# Designing a nanobody against an Algiphilus DUF2505 protein

The target is a DUF2505 domain-containing protein from Algiphilus, or possibly one domain of it.

Target sequence: MKHSMQSRYPASKAVVLRMFADRAFHERKLTHMGIESFEVLEHSAEDGRFRIKVARDVPVNLPGLKKASGSSRVVHTEDWDLEAGTAAISAEPKGMPLEMWCDARIVDDGDDACVVHYDWEIKASVPVVGRKLEKFVASDMESRAADEVKAGCRFLDDYR

Starting nanobody, numbered sequentially along the chain: QVQLQQSGGGLVQAGGSLRLSCAASGRGFEGKNMGWFRQAPGKEREFVGGITALDGSTTYADSVRGRFTISRDDAKATVYLQMNSLKPEDTAVYYCATAPFYLPVTERRYYKIWGQGTQVTVSS

Predicted starting complex, target first:
């Protein structure tokens, strides 16, 4: 399932990229959103590229998917080309029949704002319920989008 | 953003029945687990029951099992709580709430969006 989203930030592309390319920002955002148990597995910032890989444990209850129920380790990866303002993003819930990847790009919207375009692909490899699961994942991303932008904006002034 | 509007409460005699409704507006009702909670005066908000989005599975607190039934109508974006054989101990403000489809329905901490509450009073 393909699912496109946009997030508008009240700062230039350059400012928002500085924020996204800071490990401390990613950690502070998770804490602000109430995610207290996470681990940074990989981090690098060199040659105009920023890469981060974060794992967290999420309690999962999917009654029709017994193997997916319990604690699932979710691995989130971002790989930014800072010159191009583009990224490859993935989310991998371990043990779940679910693959999620995204191409992101940042585009200026005048001098004091930008829009981040997220082109998600969500693939559930489950008979019968897979399409419903994909739709529910997309709906969950939409319902959290405003909170994620708000969390980003909380720290944005530190990068101006 | 989803908003939840509750209706259906009131005063009823012990042994009576009430049906509570929780109507969602805005985007995001599809793919949400729904829960019912209640809060009696001077007590913490407690779980009453929940219904999953994925397969409609229901879970109930022991105190209401066999007397209360949760259902959902996705076409109307509404969840219902049918309360039968009501007891004075069921007197409380009842709340509906939404949680992500992949989280347990029984855990209050996972419910982010809450209805305004409706009073249920059961007289002896």

All structures and binding outcomes here are computer predictions, not measurements.

## CDR1 and CDR2 along the target helix

The first mutant is Glu30Asp, in CDR1. The nanobody's Glu30 forms a salt bridge with target Lys135 and a backbone hydrogen bond to Ser139. Predicted binding is essentially unchanged. Aspartate keeps both interactions, so the shorter acid apparently reaches well enough. The parent sequence, meaning the best design so far, retains Glu30.

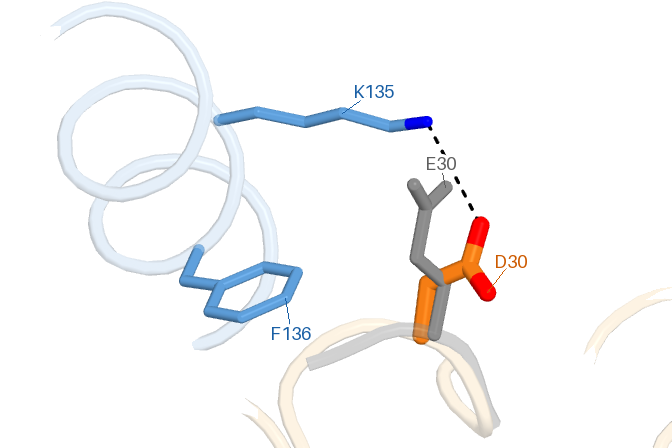
Glu30Asp near target Lys135 and Phe136, with the old side chain in gray, the new one in orange and target residues in blue. These views use one predicted model apiece and draw its polar contacts as dashes; only those that persist from model to model count as bonds in the text.

In Lys32Leu/Leu54Trp, the outgoing lysine pairs with target Asp140 and hydrogen-bonds to Ser143, while the CDR2 leucine rests on target Lys132 and Phe136. Predicted affinity rises, and this becomes the parent sequence. Leu32 gives up the polar interactions and simply lies against Ser143. Trp54 keeps leucine's backbone hydrogen bond to Lys132 and extends the packing to Leu62, Leu65, Val129 and Leu133. Covering that hydrophobic patch plausibly outweighs the lost salt bridge, though the swaps are not separated here.

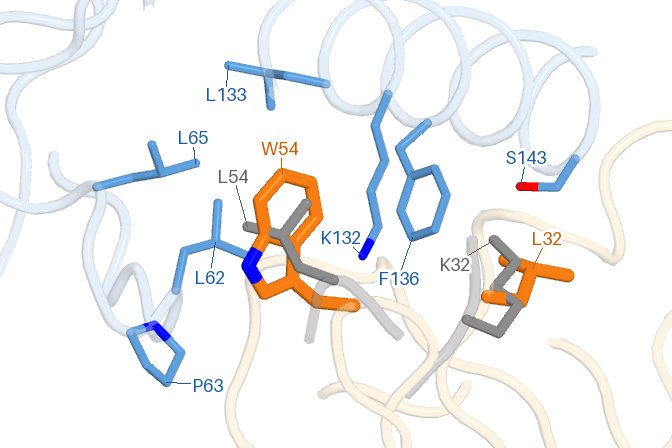
Lys32Leu/Leu54Trp, with target Leu62, Leu65, Lys132, Leu133, Phe136 and Ser143.

Gly28Thr/Trp54Glu replaces that tryptophan along with a glycine that only grazes target Ser139, Glu142 and Ser143. This is expected to be a far weaker binder, and no reliable complex emerges. A carboxylate would be a poor match for the greasy patch, even with Lys132 nearby, but Thr28 may contribute too.

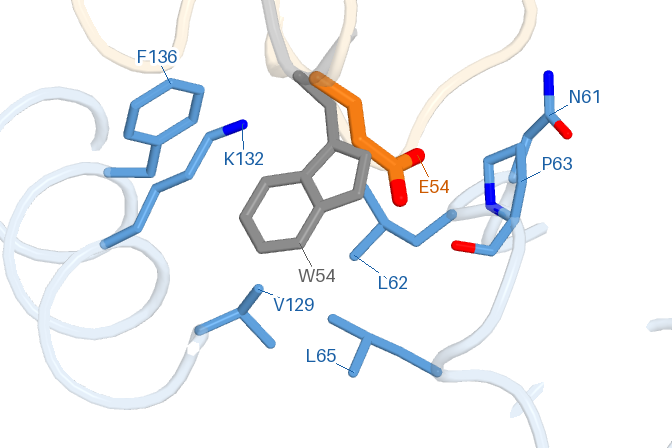
Trp54Glu laid onto the earlier pose, near target Leu62, Leu65, Val129, Lys132 and Phe136.

## CDR3 between the target's loop and helix

Phe101Val/Pro104Asn changes two CDR3 residues. Phe101 sits against target Leu62, Leu133, Phe136, Val137 and Asp140, and Pro104 against Pro59 and Asn61. Predicted binding is sharply reduced, with no trustworthy pose. Valine is probably too short to span loop and helix as the ring does, and removing proline could also loosen CDR3.

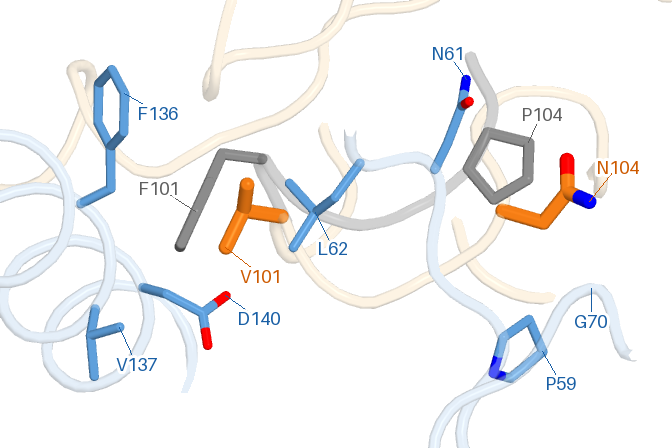
Phe101Val/Pro104Asn, with target Pro59, Asn61, Leu62, Phe136, Val137 and Asp140.

Next comes Arg27Lys/Tyr102Ala. Arg27 leans on target Glu142, while Tyr102 packs against target Val58 and Leu62 and makes a main-chain hydrogen bond with Asn61. The pair is expected to hurt badly, and the nanobody cannot be placed with confidence. Alanine could still offer the backbone bond, so the missing ring is the natural suspect.

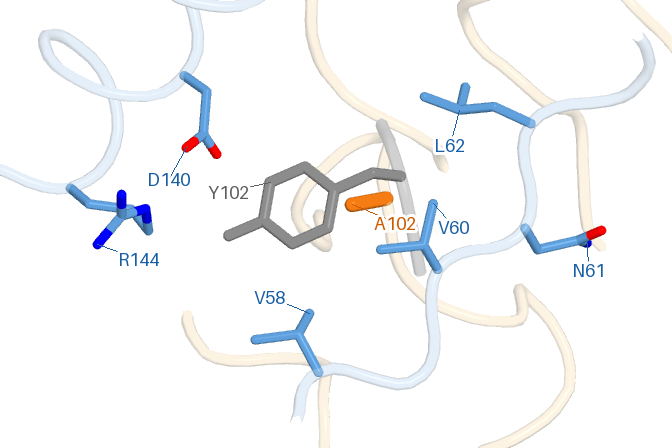
Tyr102Ala laid onto the earlier pose, near target Val58, Val60, Asn61 and Leu62.

Phe101Met/Tyr102Leu puts flexible or branched hydrophobic side chains in place of both rings, which flank target Leu62. Predicted affinity falls steeply, again without a dependable binding mode. Hydrophobicity alone seems insufficient, and at least one of these positions probably needs the size and flat shape of an aromatic.

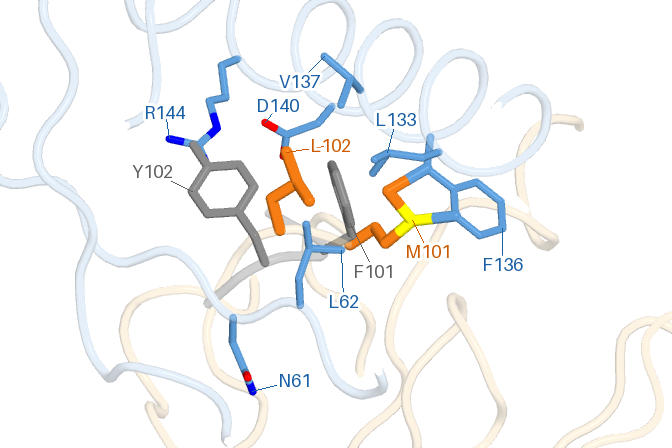
Phe101Met/Tyr102Leu, with target Asn61, Leu62, Leu133, Phe136 and Val137.

## Around the target's Asp140, Glu142 and Arg144

Pro100Ser alters a CDR3 proline that makes only glancing contact with target Asp140 and Arg144. The swap is predicted to strengthen binding and joins the parent sequence. Ser100 hydrogen-bonds to Asp140, likely supplying a partner that proline cannot, for an acid that no longer has the nanobody's Lys32.

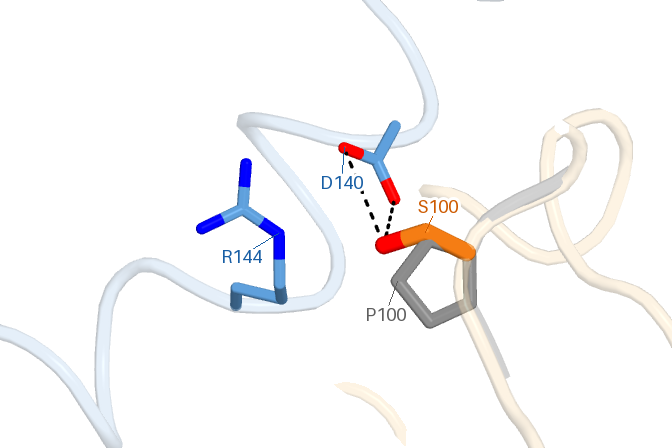
Pro100Ser beside target Asp140 and Arg144.

Arg27Lys now appears alone, at the contact with target Glu142. It is expected neither to help nor to hurt, and Arg27 stays. Lysine lies against the same glutamate, so either long, basic side chain seems to serve. This points to Tyr102Ala as the cause of the earlier double mutant's collapse.

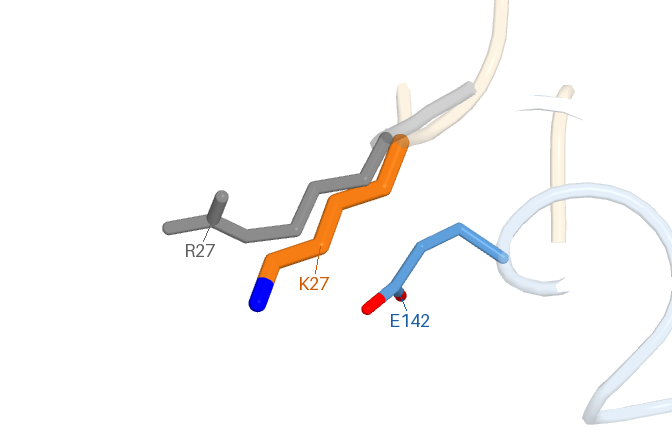
Arg27Lys beside target Glu142.

Tyr102Arg replaces a ring that now touches target Val58, Val60 and Leu62. Predicted binding is reduced. Arginine keeps the main-chain bond to Asn61 and the Leu62 contact, and adds a salt bridge to Asp140 and a hydrogen bond to the Pro59 backbone. However, it leaves both valines and brings its positive charge close to target Arg144. Lost packing and repulsion probably cost more than the new bonds return.

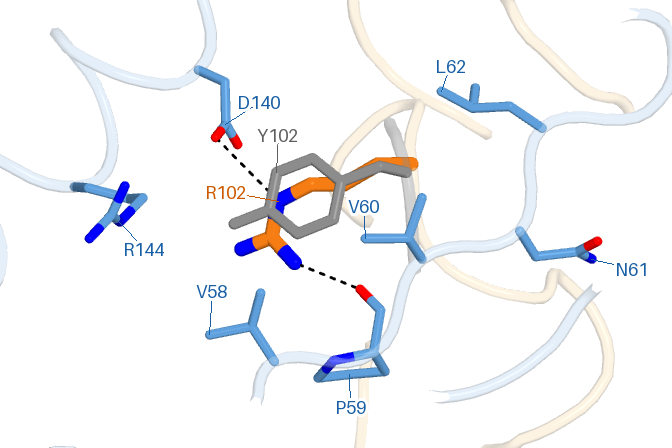
Tyr102Arg, with target Val58, Pro59, Val60, Asn61, Leu62, Asp140 and Arg144.

## The hydrophobic patch and the interface rim

In Gly28Ile/Trp54Leu, the glycine being replaced now has a backbone hydrogen bond to target Ser139, and the tryptophan covers the patch between target Leu62 and Phe136. The mutant is expected to be a weaker binder. Ile28 merely brushes Ser139, while Leu54 holds Leu62, Lys132 and Phe136 but loses Leu65, Val129 and Leu133. Either loss could matter.

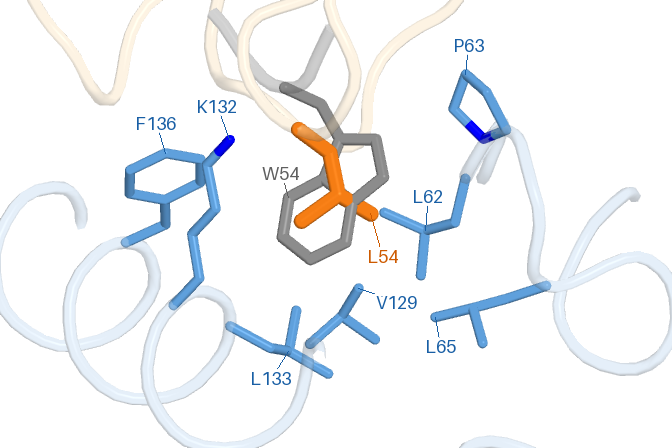
Trp54Leu, with target Leu62, Leu65, Val129, Lys132, Leu133 and Phe136.

Phe29Met/Pro104Gly swaps a CDR1 ring that scarcely reaches target Ser139 and the proline resting on target Pro59. Predicted affinity holds about level, and the parent sequence stands. Met29 has no persistent contact and Gly104 only skims Asn61, while the nanobody's Arg27 picks up Ser139 and Ser143. Proline thus looks dispensable at 104, which casts more suspicion on Phe101Val in the earlier pair.

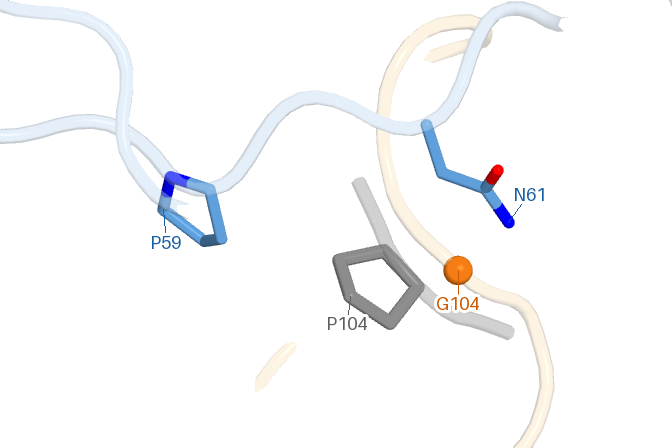
Pro104Gly near target Pro59 and Asn61.

The single swap Trp54Leu takes the indole off the hydrophobic patch with no other change. Predicted binding is greatly reduced. Leucine keeps the backbone bond to target Lys132 but packs only there and on Phe136, and the nanobody's Gly28 and Gly31 lose their hydrogen bonds to Ser139. This isolates tryptophan's value, which likely lies in reaching across from the helix to Leu62 and Leu65.

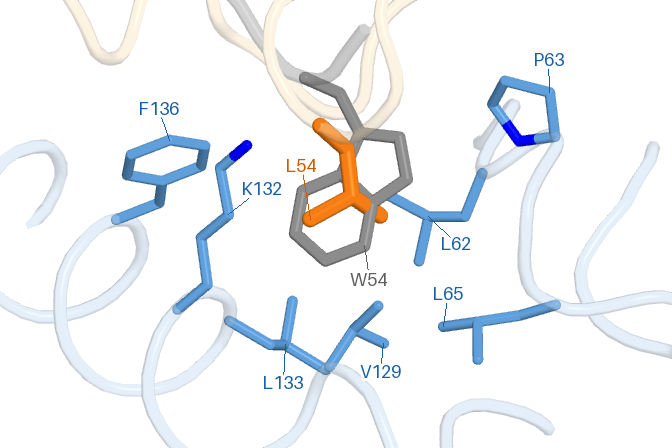
Trp54Leu alone, with target Leu62, Leu65, Val129, Lys132, Leu133 and Phe136.

Arg108Glu reverses the charge of a CDR3 residue with no lasting target contact. Predicted binding is about the same, and the swap is not kept. Glutamate also stays clear of the target, presumably leaving its charge little to act on.

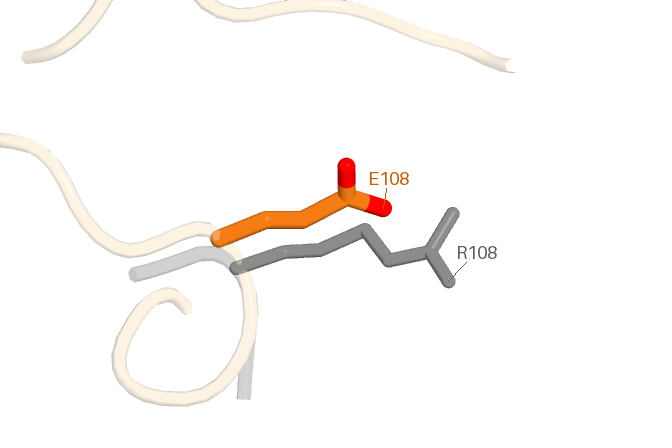
Arg108Glu, with no target residue close enough to be drawn.

## The helix face and the neighboring strand

Gly31His/Trp54Leu pairs that same removal of tryptophan with a swap at Gly31, whose backbone hydrogen-bonds to target Ser139. The combination is predicted to weaken binding. His31 settles against Phe136, Ser139 and Asp140, while Leu54 touches Pro63, Lys132 and Phe136 and leaves much of the patch bare. The drop is smaller than with Trp54Leu alone, so histidine's packing may partly compensate. The Gly28Ile pairing was also milder, however, which its contacts do not explain.

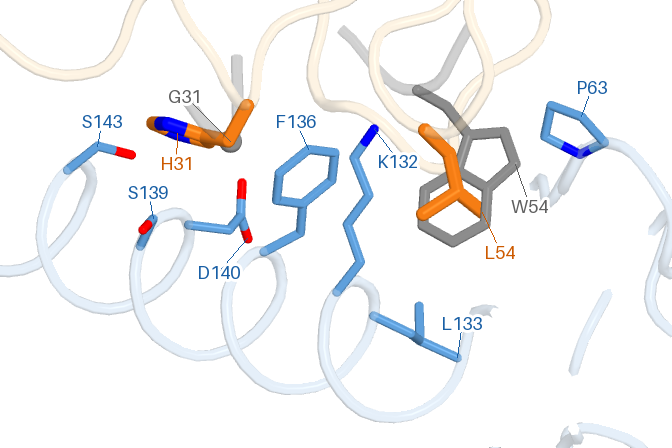
Gly31His/Trp54Leu, with target Pro63, Lys132, Phe136, Ser139 and Asp140.

Gly31Tyr replaces the same glycine beside target Ser139, with Trp54 in place. Predicted binding is improved, giving a new parent sequence. Tyr31 loses the backbone bond but lies across Lys135, Phe136 and Ser139, and the nanobody's Tyr102 gains a hydrogen bond to target Arg144. The ring probably covers helix surface that glycine leaves open.

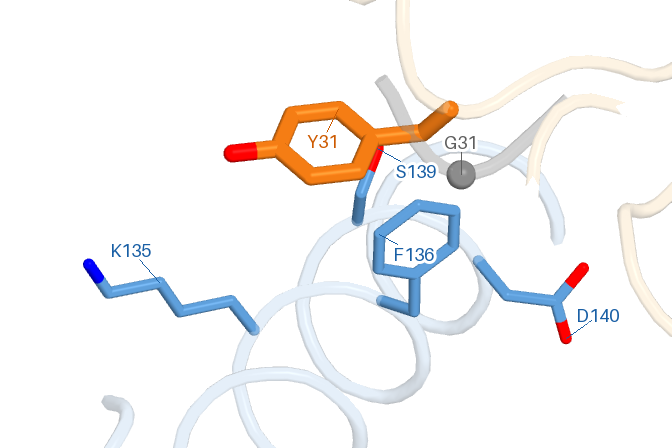
Gly31Tyr against target Lys135, Phe136 and Ser139.

Tyr102Phe/Leu103Ile removes the hydroxyl from the tyrosine bonded to target Arg144 and reshapes the leucine resting on target Pro59. The pair is expected to help, and both swaps are kept. Phe102 loses the Arg144 bond but retains Val58, Val60, Leu62 and the main-chain link to Asn61, and now touches Asp140. Ile103 stays on Pro59, where the nanobody's Glu107 joins it. The hydroxyl seems unnecessary and the fit may be snugger, but neither swap can be credited alone.

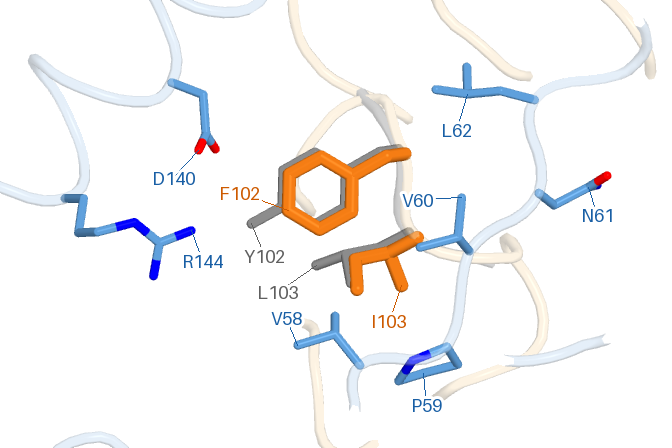
Tyr102Phe/Leu103Ile, with target Val58, Pro59, Val60, Asn61, Leu62, Asp140 and Arg144.

## The resulting complex

The best design carries Gly31Tyr/Lys32Leu/Leu54Trp/Pro100Ser/Tyr102Phe/Leu103Ile. It is expected to be a far stronger binder than the starting nanobody, and its interface is modelled with confidence.

Its sequence: QVQLQQSGGGLVQAGGSLRLSCAASGRGFEYLNMGWFRQAPGKEREFVGGITAWDGSTTYADSVRGRFTISRDDAKATVYLQMNSLKPEDTAVYYCATASFFIPVTERRYYKIWGQGTQVTVSS

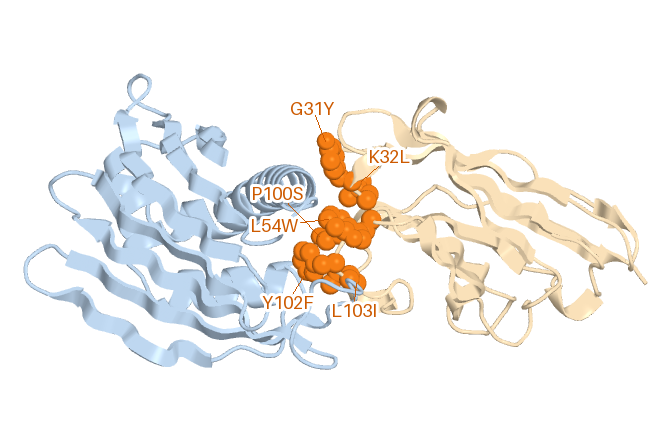
The whole final complex, with the target in pale blue, the nanobody in pale orange and side chains that differ from the start as orange spheres.

## What this target wants from a binder

The predictions favor aromatic side chains on the hydrophobic surface where the target's Val58 to Leu65 stretch meets the helix bearing Leu133 and Phe136. Nanobody position 54 does best with tryptophan, and 101 with its original phenylalanine, although 101 is only changed in double mutants. Position 102 suits phenylalanine or tyrosine, with its backbone paired to target Asn61.

Around this core, they favor tyrosine at 31 against the helix, a small hydrogen-bond donor such as serine at 100 for target Asp140, and leucine or isoleucine at 103 over target Pro59. Conservative swaps at 27 and 30 make little predicted difference, as do those tried together at 29 and 104 and the charge reversal at 108.

The changes to avoid are those that shrink the core aromatics or replace them with charged residues. Even a new salt bridge does not make up for the ring at 102 in the model, where the added positive charge also sits close to target Arg144.